A nanobody against ribosomal protein uL22

We begin with a nanobody of 126 residues, which sits with its CDR2 and CDR3 loops against a mostly helical patch of uL22, a protein of the bacterial large ribosomal subunit. Every structure and binding outcome here comes from computation, with nothing measured.

The target sequence is: MQVQAVTKYTGISAQKARLVVDEVRGKRAQDALVQLQFMPQAAAKVVAKTIKSALANATENYGLEAEDMYIAKIVADEAPRRRWRRFGARGRFKPWIRRSSHITVVLEERVAGES

The starting nanobody is: EVQLLESGGGLVQAGDSLRLSCAASGRTFSVNMMGWFRQAPGKEREFVAAIYLTLGFKYYADSVKGRFTISRDNAKNTVYLQMNSLKPEDTAIYYCAARIEISTEGYYDEDRYDYWGQGTQVTVSS

Backbone model:
Amino acid sequence: MQVQAVTKYTGISAQKARLVVDEVRGKRAQDALVQLQFMPQAAAKVVAKTIKSALANATENYGLEAEDMYIAKIVADEAPRRRWRRFGARGRFKPWIRRSSHITVVLEERVAGES
Amino acid sequence: EVQLLESGGGLVQAGDSLRLSCAASGRTFSVNMMGWFRQAPGKEREFVAAIYLTLGFKYYADSVKGRFTISRDNAKNTVYLQMNSLKPEDTAIYYCAARIEISTEGYYDEDRYDYWGQGTQVTVSS
């Protein structure tokens, strides 16, 4: 049984997000959240938010036990880049390219004690 | 050093409610999980409930799910156990325990807890 959540347009580049994503891949979801509390990277809060959303989905919609949920998949993908320049936009020629990412978390239920 | 003081125990009738409190003092900054265990006469101590303090994860033994609720005081170092629909089988000495380890694994294992209170008696008559 797999349950997922996605946080789109995190405001964090995929490269920066992957540093955090790689640290928690494969972990029990609750243990990952404990670890993320102590990580200084800005992406840690967004990854934690996404994991919490997936856990809430598992418990509220499917009646699964949060303690049995493991991170089966977690990825950070580049979000579509937005390049926008409007002709006539006076005095505001800032670059409009903002690198961002989408973070996808897939949790799966694993029952402890499988030999 | 962490000191734990339980209170709120007593004698009640089946179906009644009772609220236990556990006040922590000392170096409470280092405590990551607090829990309740109980020991009935002639039986081994068993897990009842636990809470991971900073994230609010709550855990319950199957025998008390739906009847007991663990919570904490946001402003104080106090954990509560609200016990509803009490049964004679709930009669035991209830112990508060505190855990330093930064993990949620083994929340049910009494050997993973570092500090213990003296216990408070809960007696449920039929």

Numbering runs sequentially along each chain and follows no antibody scheme. In the binder's CDR2, Y52, L55 and F57 together cover target Q30, L33, V34 and Q37. Binder T54 hydrogen-bonds to target Q37, and binder Y59 to target Q30. In CDR3, I102 rests on target F38, T104 hydrogen-bonds to target R28 and D31, E105 lies near that same aspartate, and Y107 hydrogen-bonds to target E67. From the framework, K65 forms a salt bridge with target E65. We compare each variant with the best design so far, which we call the reference.

The first variant combines T54->S with E110->P, and predicted binding is essentially unchanged. Serine keeps the hydroxyl of threonine and still hydrogen-bonds to target Q37, so the methyl group seems dispensable. Binder position 110 has no stable contact with the target as either residue. The starting design remains the reference.

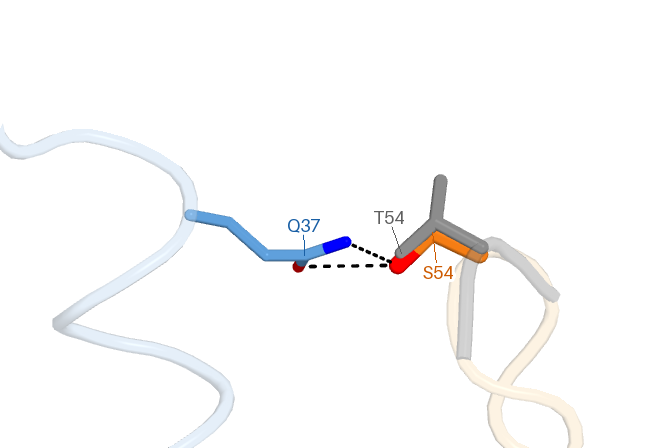
T54->S beside target Q37, with the old side chain in gray, the new one in orange and the target in blue. Dashes in these pictures mark polar contacts in a single prediction; some don't hold up in repeat predictions, and the text doesn't count them.

With F57->E, the nanobody is expected to be a much weaker binder. The phenylalanine lies against target Q30 and L33, whereas the glutamate variant cannot be placed on the target with confidence. A likely reason is that a carboxylate is costly to remove from water and makes a poor partner for a leucine.

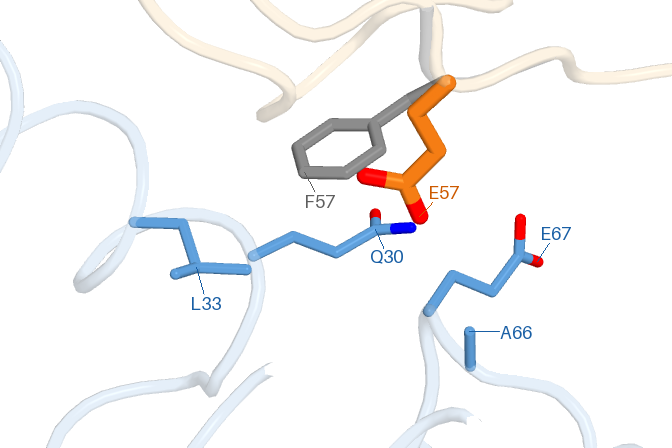
F57->E laid onto the reference pose, with target Q30, L33, A66 and E67.

Next come F57->L, E105->Y and Y107->A together, and predicted binding is greatly reduced. No reliable pose emerges, so we reason from the reference. The variant removes a negative charge near target D31, but also takes away the ring on target Q30 and L33 and the tyrosine that bonds to target E67. We cannot separate these effects.

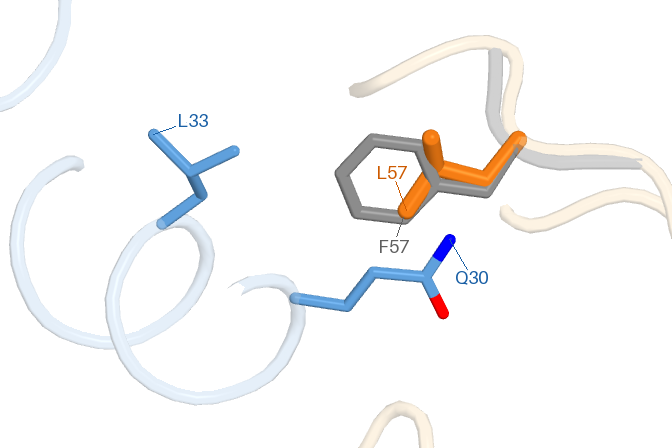
F57->L superimposed on the reference pose, with target Q30 and L33.

Pairing T54->S with R99->G leaves the design about level by the score. Serine again holds target Q37, and binder position 99 has no lasting contact before or after. Elsewhere, binder E105 gains a salt bridge with target R28 and binder T104 meets target Q30, while binder I102 leaves target F38. These shifts may cancel out, and neither substitution is kept.

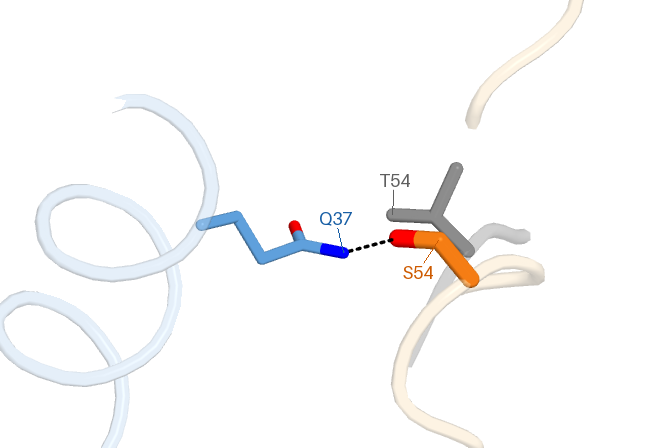
T54->S in this variant, shown with target Q37.

The variant with Y108->R and R112->K outperforms the reference in silico. Neither CDR3 position touches the target steadily, before or after, so the contacts do not explain the gain, and we cannot assign it to either substitution. Both are carried forward in the new reference.

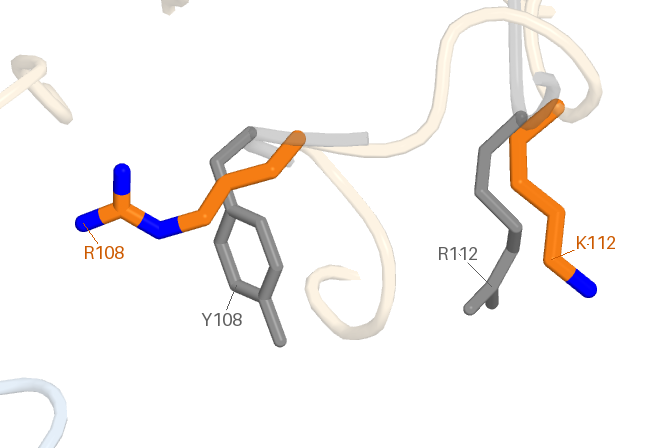
Y108->R and R112->K, with no target residue close enough to be drawn.

Y59->E makes the nanobody far less likely to bind, by the model. The tyrosine hydrogen-bonds to target Q30 and leans on both Q30 and E67, and without it the complex has no dependable arrangement. Glutamate gives up the broad ring and would bring a negative charge toward target E67, either of which could account for the loss.

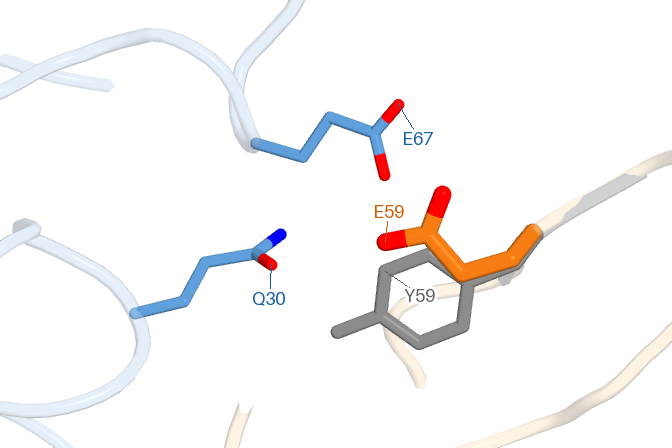
Y59->E overlaid on the reference pose, with target Q30 and E67.

Now take T104->K, for which predicted binding is sharply reduced. The compact threonine hydrogen-bonds to both target R28 and D31, residues of opposite charge. Lysine might look like a partner for the aspartate, yet the variant finds no convincing pose. Its long side chain may fit badly here, and its charge may be repelled by the arginine.

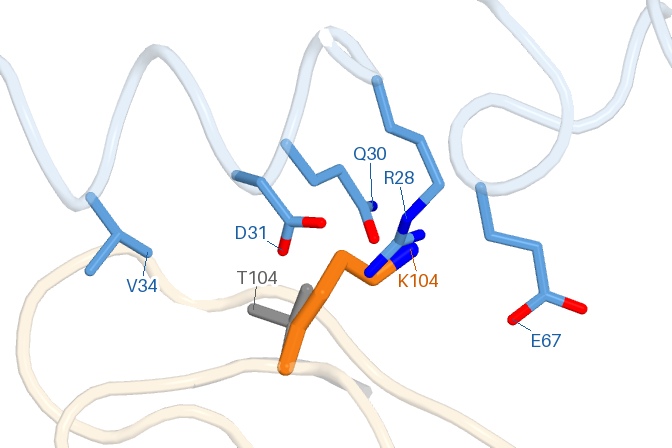
T104->K placed on the reference pose, among target R28, Q30, D31, V34 and E67.

With I102->R, we have what is expected to be a stronger binder. Isoleucine and arginine both lie against target F38, so the partner is the same. Arginine's flat, charged end can interact favorably with an aromatic ring, which is a plausible explanation, although the contacts do not establish it. This substitution joins the reference.

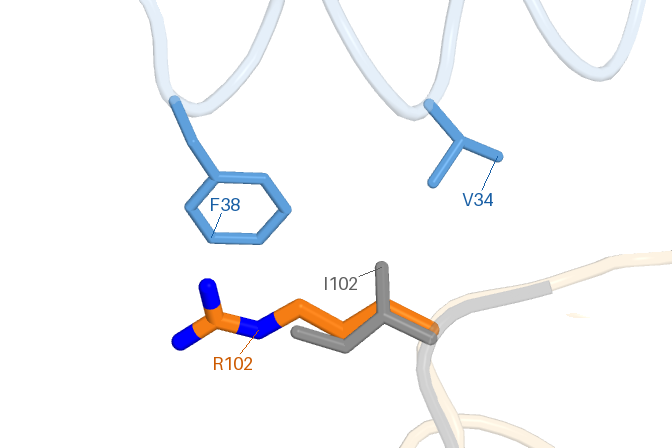
I102->R with target V34 and F38.

Combining Y52->L and L55->F gives a variant that is far inferior by the score. In the reference, binder Y52 touches target V34, and binder L55 nestles against target L33, V34 and Q37. Both replacements are hydrophobic, yet the pose becomes uncertain. That suggests shape matters on this patch, though either substitution could be responsible.

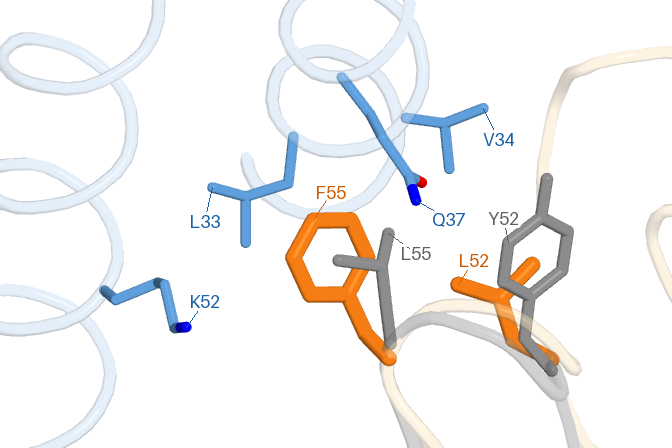
L55->F and Y52->L with target L33, V34, Q37 and K52.

R102->M with T104->Y underperforms badly in silico. The variant gives up the arginine on target F38 and the threonine that bonds to target R28 and D31, at a position whose backbone also bonds to D31. There is no trustworthy pose to inspect. A bulky tyrosine could crowd that close approach, but the methionine may contribute too.

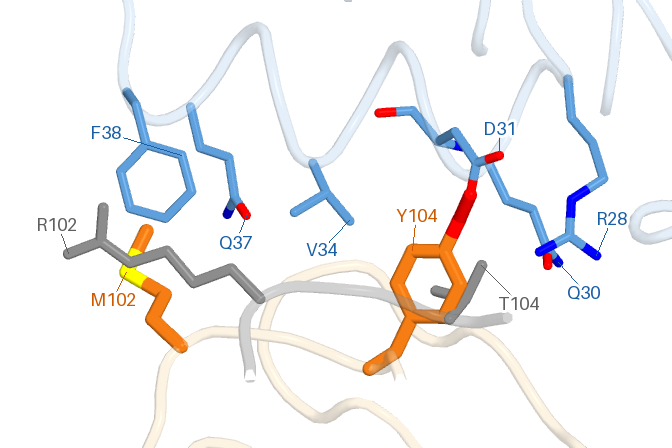
T104->Y and R102->M with target R28, Q30, D31, V34, Q37 and F38.

When Y52->N, L55->A and T104->K are made together, predicted binding is again greatly reduced. Asparagine and alanine offer much less nonpolar surface to the patch around target V34, and the nanobody's placement is unresolved. Because the lysine causes a large loss by itself, we learn little about the other two substitutions.

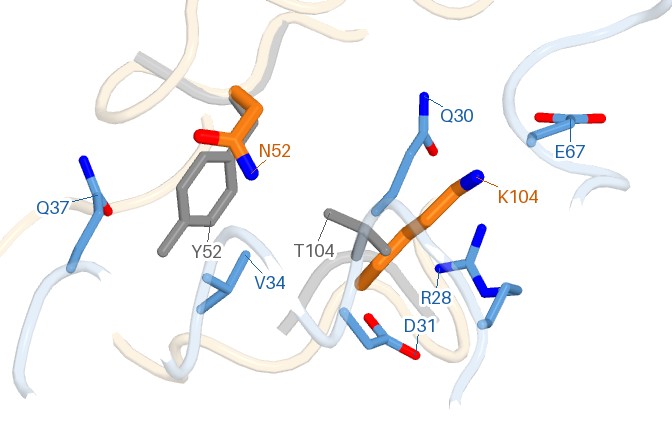
T104->K and Y52->N laid onto the reference pose, with target R28, Q30, D31, V34, Q37 and E67.

E110->P on its own leaves predicted binding about where it was. Neither glutamate nor proline engages the target consistently, and the loop apparently accepts proline's more restricted backbone. The reference keeps its glutamate.

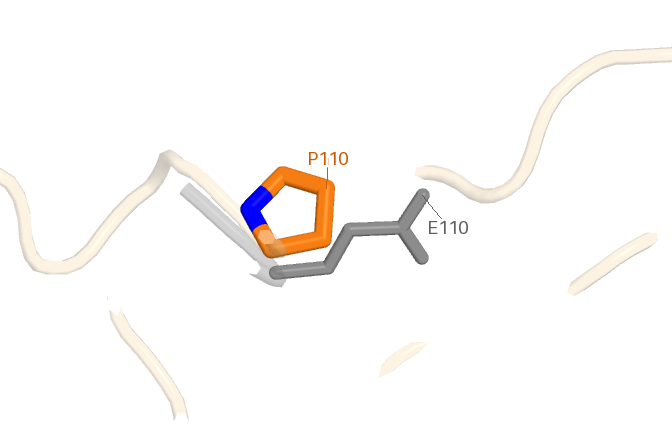
E110->P, with no target residue near enough to appear.

The combination of I100->L, E105->S and D111->N is superior by the score. Binder E105 sits against target D31, one negative charge beside another, whereas serine hydrogen-bonds to both target D31 and R28. Binder T104 also gains contact with target Q30, while binder positions 100 and 111 make no steady contact in either form. Trading repulsion for hydrogen bonds is the most apparent explanation, but no variant isolates the serine. All three substitutions enter the reference.

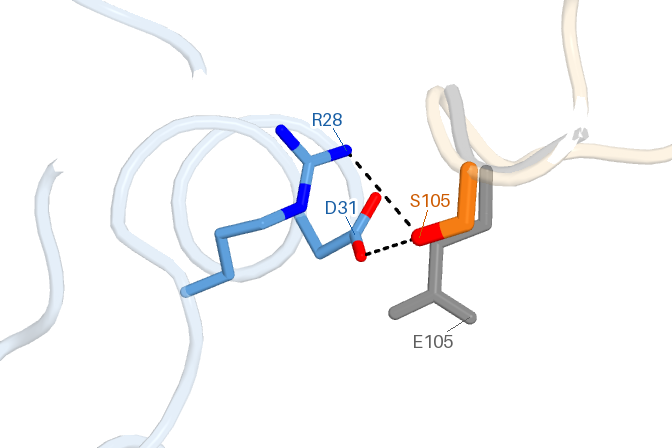
E105->S with target R28 and D31.

A variant carrying T54->L, F57->I and R102->Y is much less likely to bind, by the model. Leucine cannot supply the side-chain hydrogen bond to target Q37, isoleucine removes the ring from target Q30 and L33, and tyrosine replaces the arginine on target F38. Without a credible pose, we cannot tell which matters most.

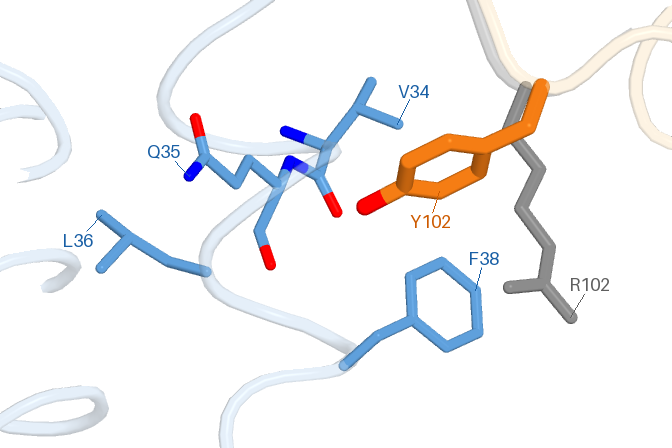
R102->Y superimposed on the reference pose, with target V34, Q35, L36 and F38.

Consider L55->R, F57->I and Y59->Q, which together are expected to give a far weaker binder. The original residues cover a stretch made of target Q30, L33, V34, Q37 and E67. The variant has no well-defined position there, perhaps because it loses two aromatic rings while bringing a charge onto nonpolar side chains.

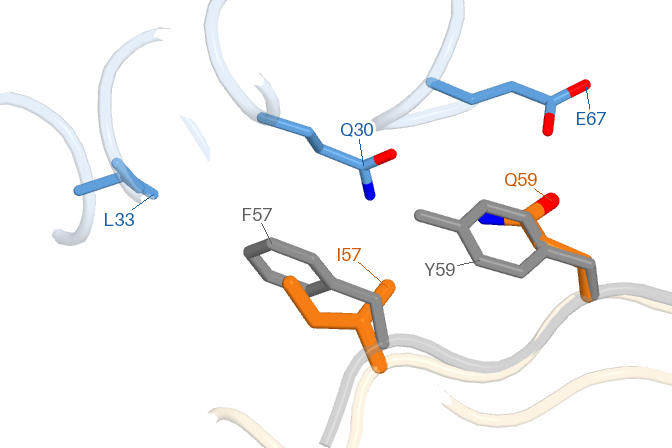
Y59->Q and F57->I overlaid on the reference pose, with target Q30, L33 and E67.

For Y59->W with Y107->R, predicted binding is reduced. Tryptophan preserves the hydrogen bond to target Q30 and the contact with Q30 and E67. Arginine exchanges the tyrosine's hydrogen bond to target E67 for a salt bridge, but also comes close to the positive charge of target R28. That repulsion may outweigh the bridge, though a cost from the tryptophan cannot be excluded.

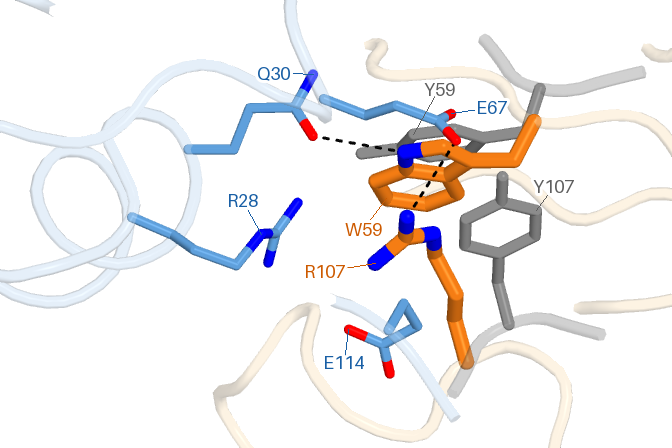
Y59->W and Y107->R with target R28, Q30, E67 and E114.

Together, S103->G, T104->E and Y107->V underperform by a wide margin in silico. Binder S103 only grazes target D31 and V34, but glycine could loosen the loop. Glutamate would put a negative charge beside target D31, and valine lacks the hydroxyl that could bond to target E67. These remain inferences, since the variant cannot be positioned reliably.

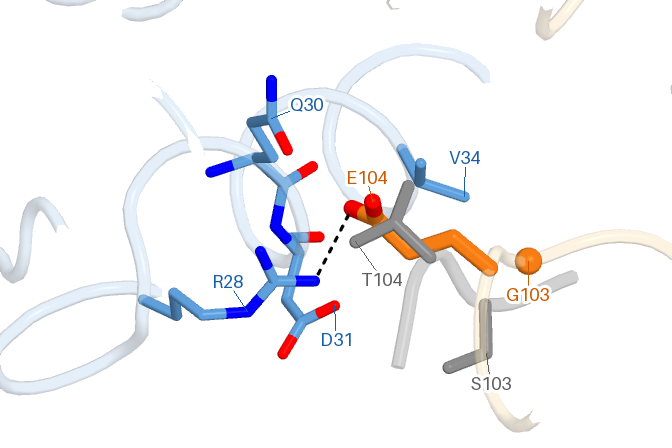
T104->E and S103->G placed on the reference pose, with target R28, Q30, D31 and V34.

With F57->W and T104->I, predicted binding is roughly unchanged. Tryptophan keeps target Q30 and L33 and reaches V34 as well. Isoleucine loses the threonine's side-chain hydrogen bonds, but rests against target R28 and Q30 and retains the backbone bond to target D31. Meanwhile, binder S103 gains a hydrogen bond to target D31, binder L55 slips off target L33, and binder Y59 no longer leans on target Q30. The threonine's hydroxyl therefore seems replaceable, at least in this pairing. The reference stays as it is.

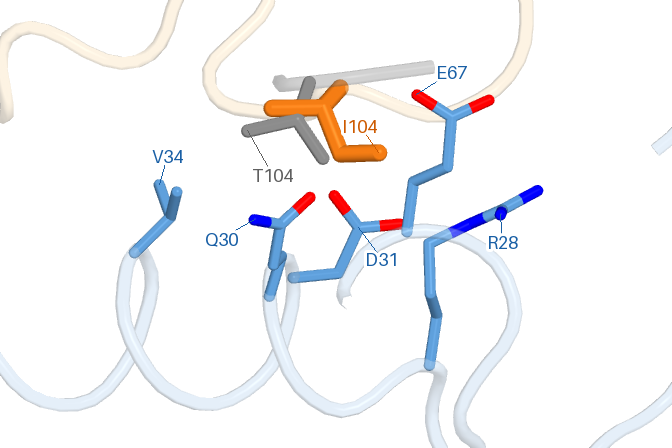
T104->I with target R28, Q30, D31, V34 and E67.

The best design overall carries I100->L, I102->R, E105->S, Y108->R, D111->N and R112->K. Its predicted binding is greatly improved over the start, and its interface is modelled with moderate confidence. All the substitutions lie in CDR3. In this complex, binder R108 forms a salt bridge with target E67, a contact that is not evident when the arginine is first introduced.

Its sequence is: EVQLLESGGGLVQAGDSLRLSCAASGRTFSVNMMGWFRQAPGKEREFVAAIYLTLGFKYYADSVKGRFTISRDNAKNTVYLQMNSLKPEDTAIYYCAARLERSTSGYRDENKYDYWGQGTQVTVSS

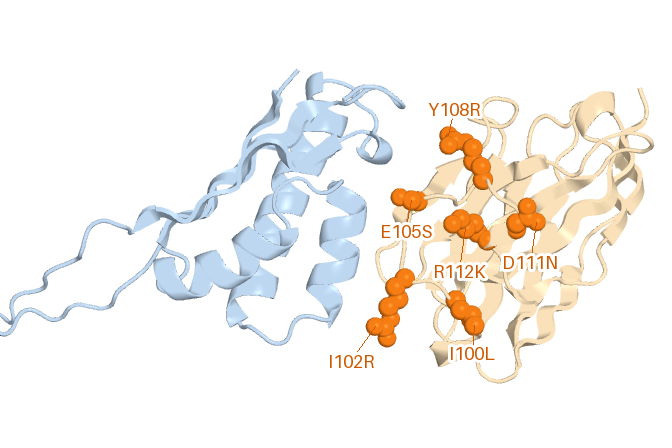
The whole final complex, with the target in pale blue, the binder in pale orange and the side chains that differ from the start as orange spheres.

So what does this target want from a binder? In CDR2, the predictions favor a well-fitted aromatic and aliphatic surface over target Q30, L33 and V34, supplied by binder Y52, L55, F57 and Y59. Single substitutions support the importance of positions 57 and 59, while the evidence for 52 and 55 comes only from combinations. At binder position 54, either threonine or serine provides a hydroxyl for target Q37.

In CDR3, the predictions favor arginine at 102 against target F38, and compact, uncharged residues facing target R28 and D31. That means threonine at binder position 104, or isoleucine when paired with tryptophan at 57, and probably serine at 105. Binder Y107 and R108 partner target E67. What the predictions advise against is glutamate at binder position 57 or 59 and lysine at 104, and, less certainly, glutamate or a large ring at 104 and the loss of tyrosine at 107. Positive and negative target residues lie close together here, so a charge that suits one of them also has to suit its neighbors.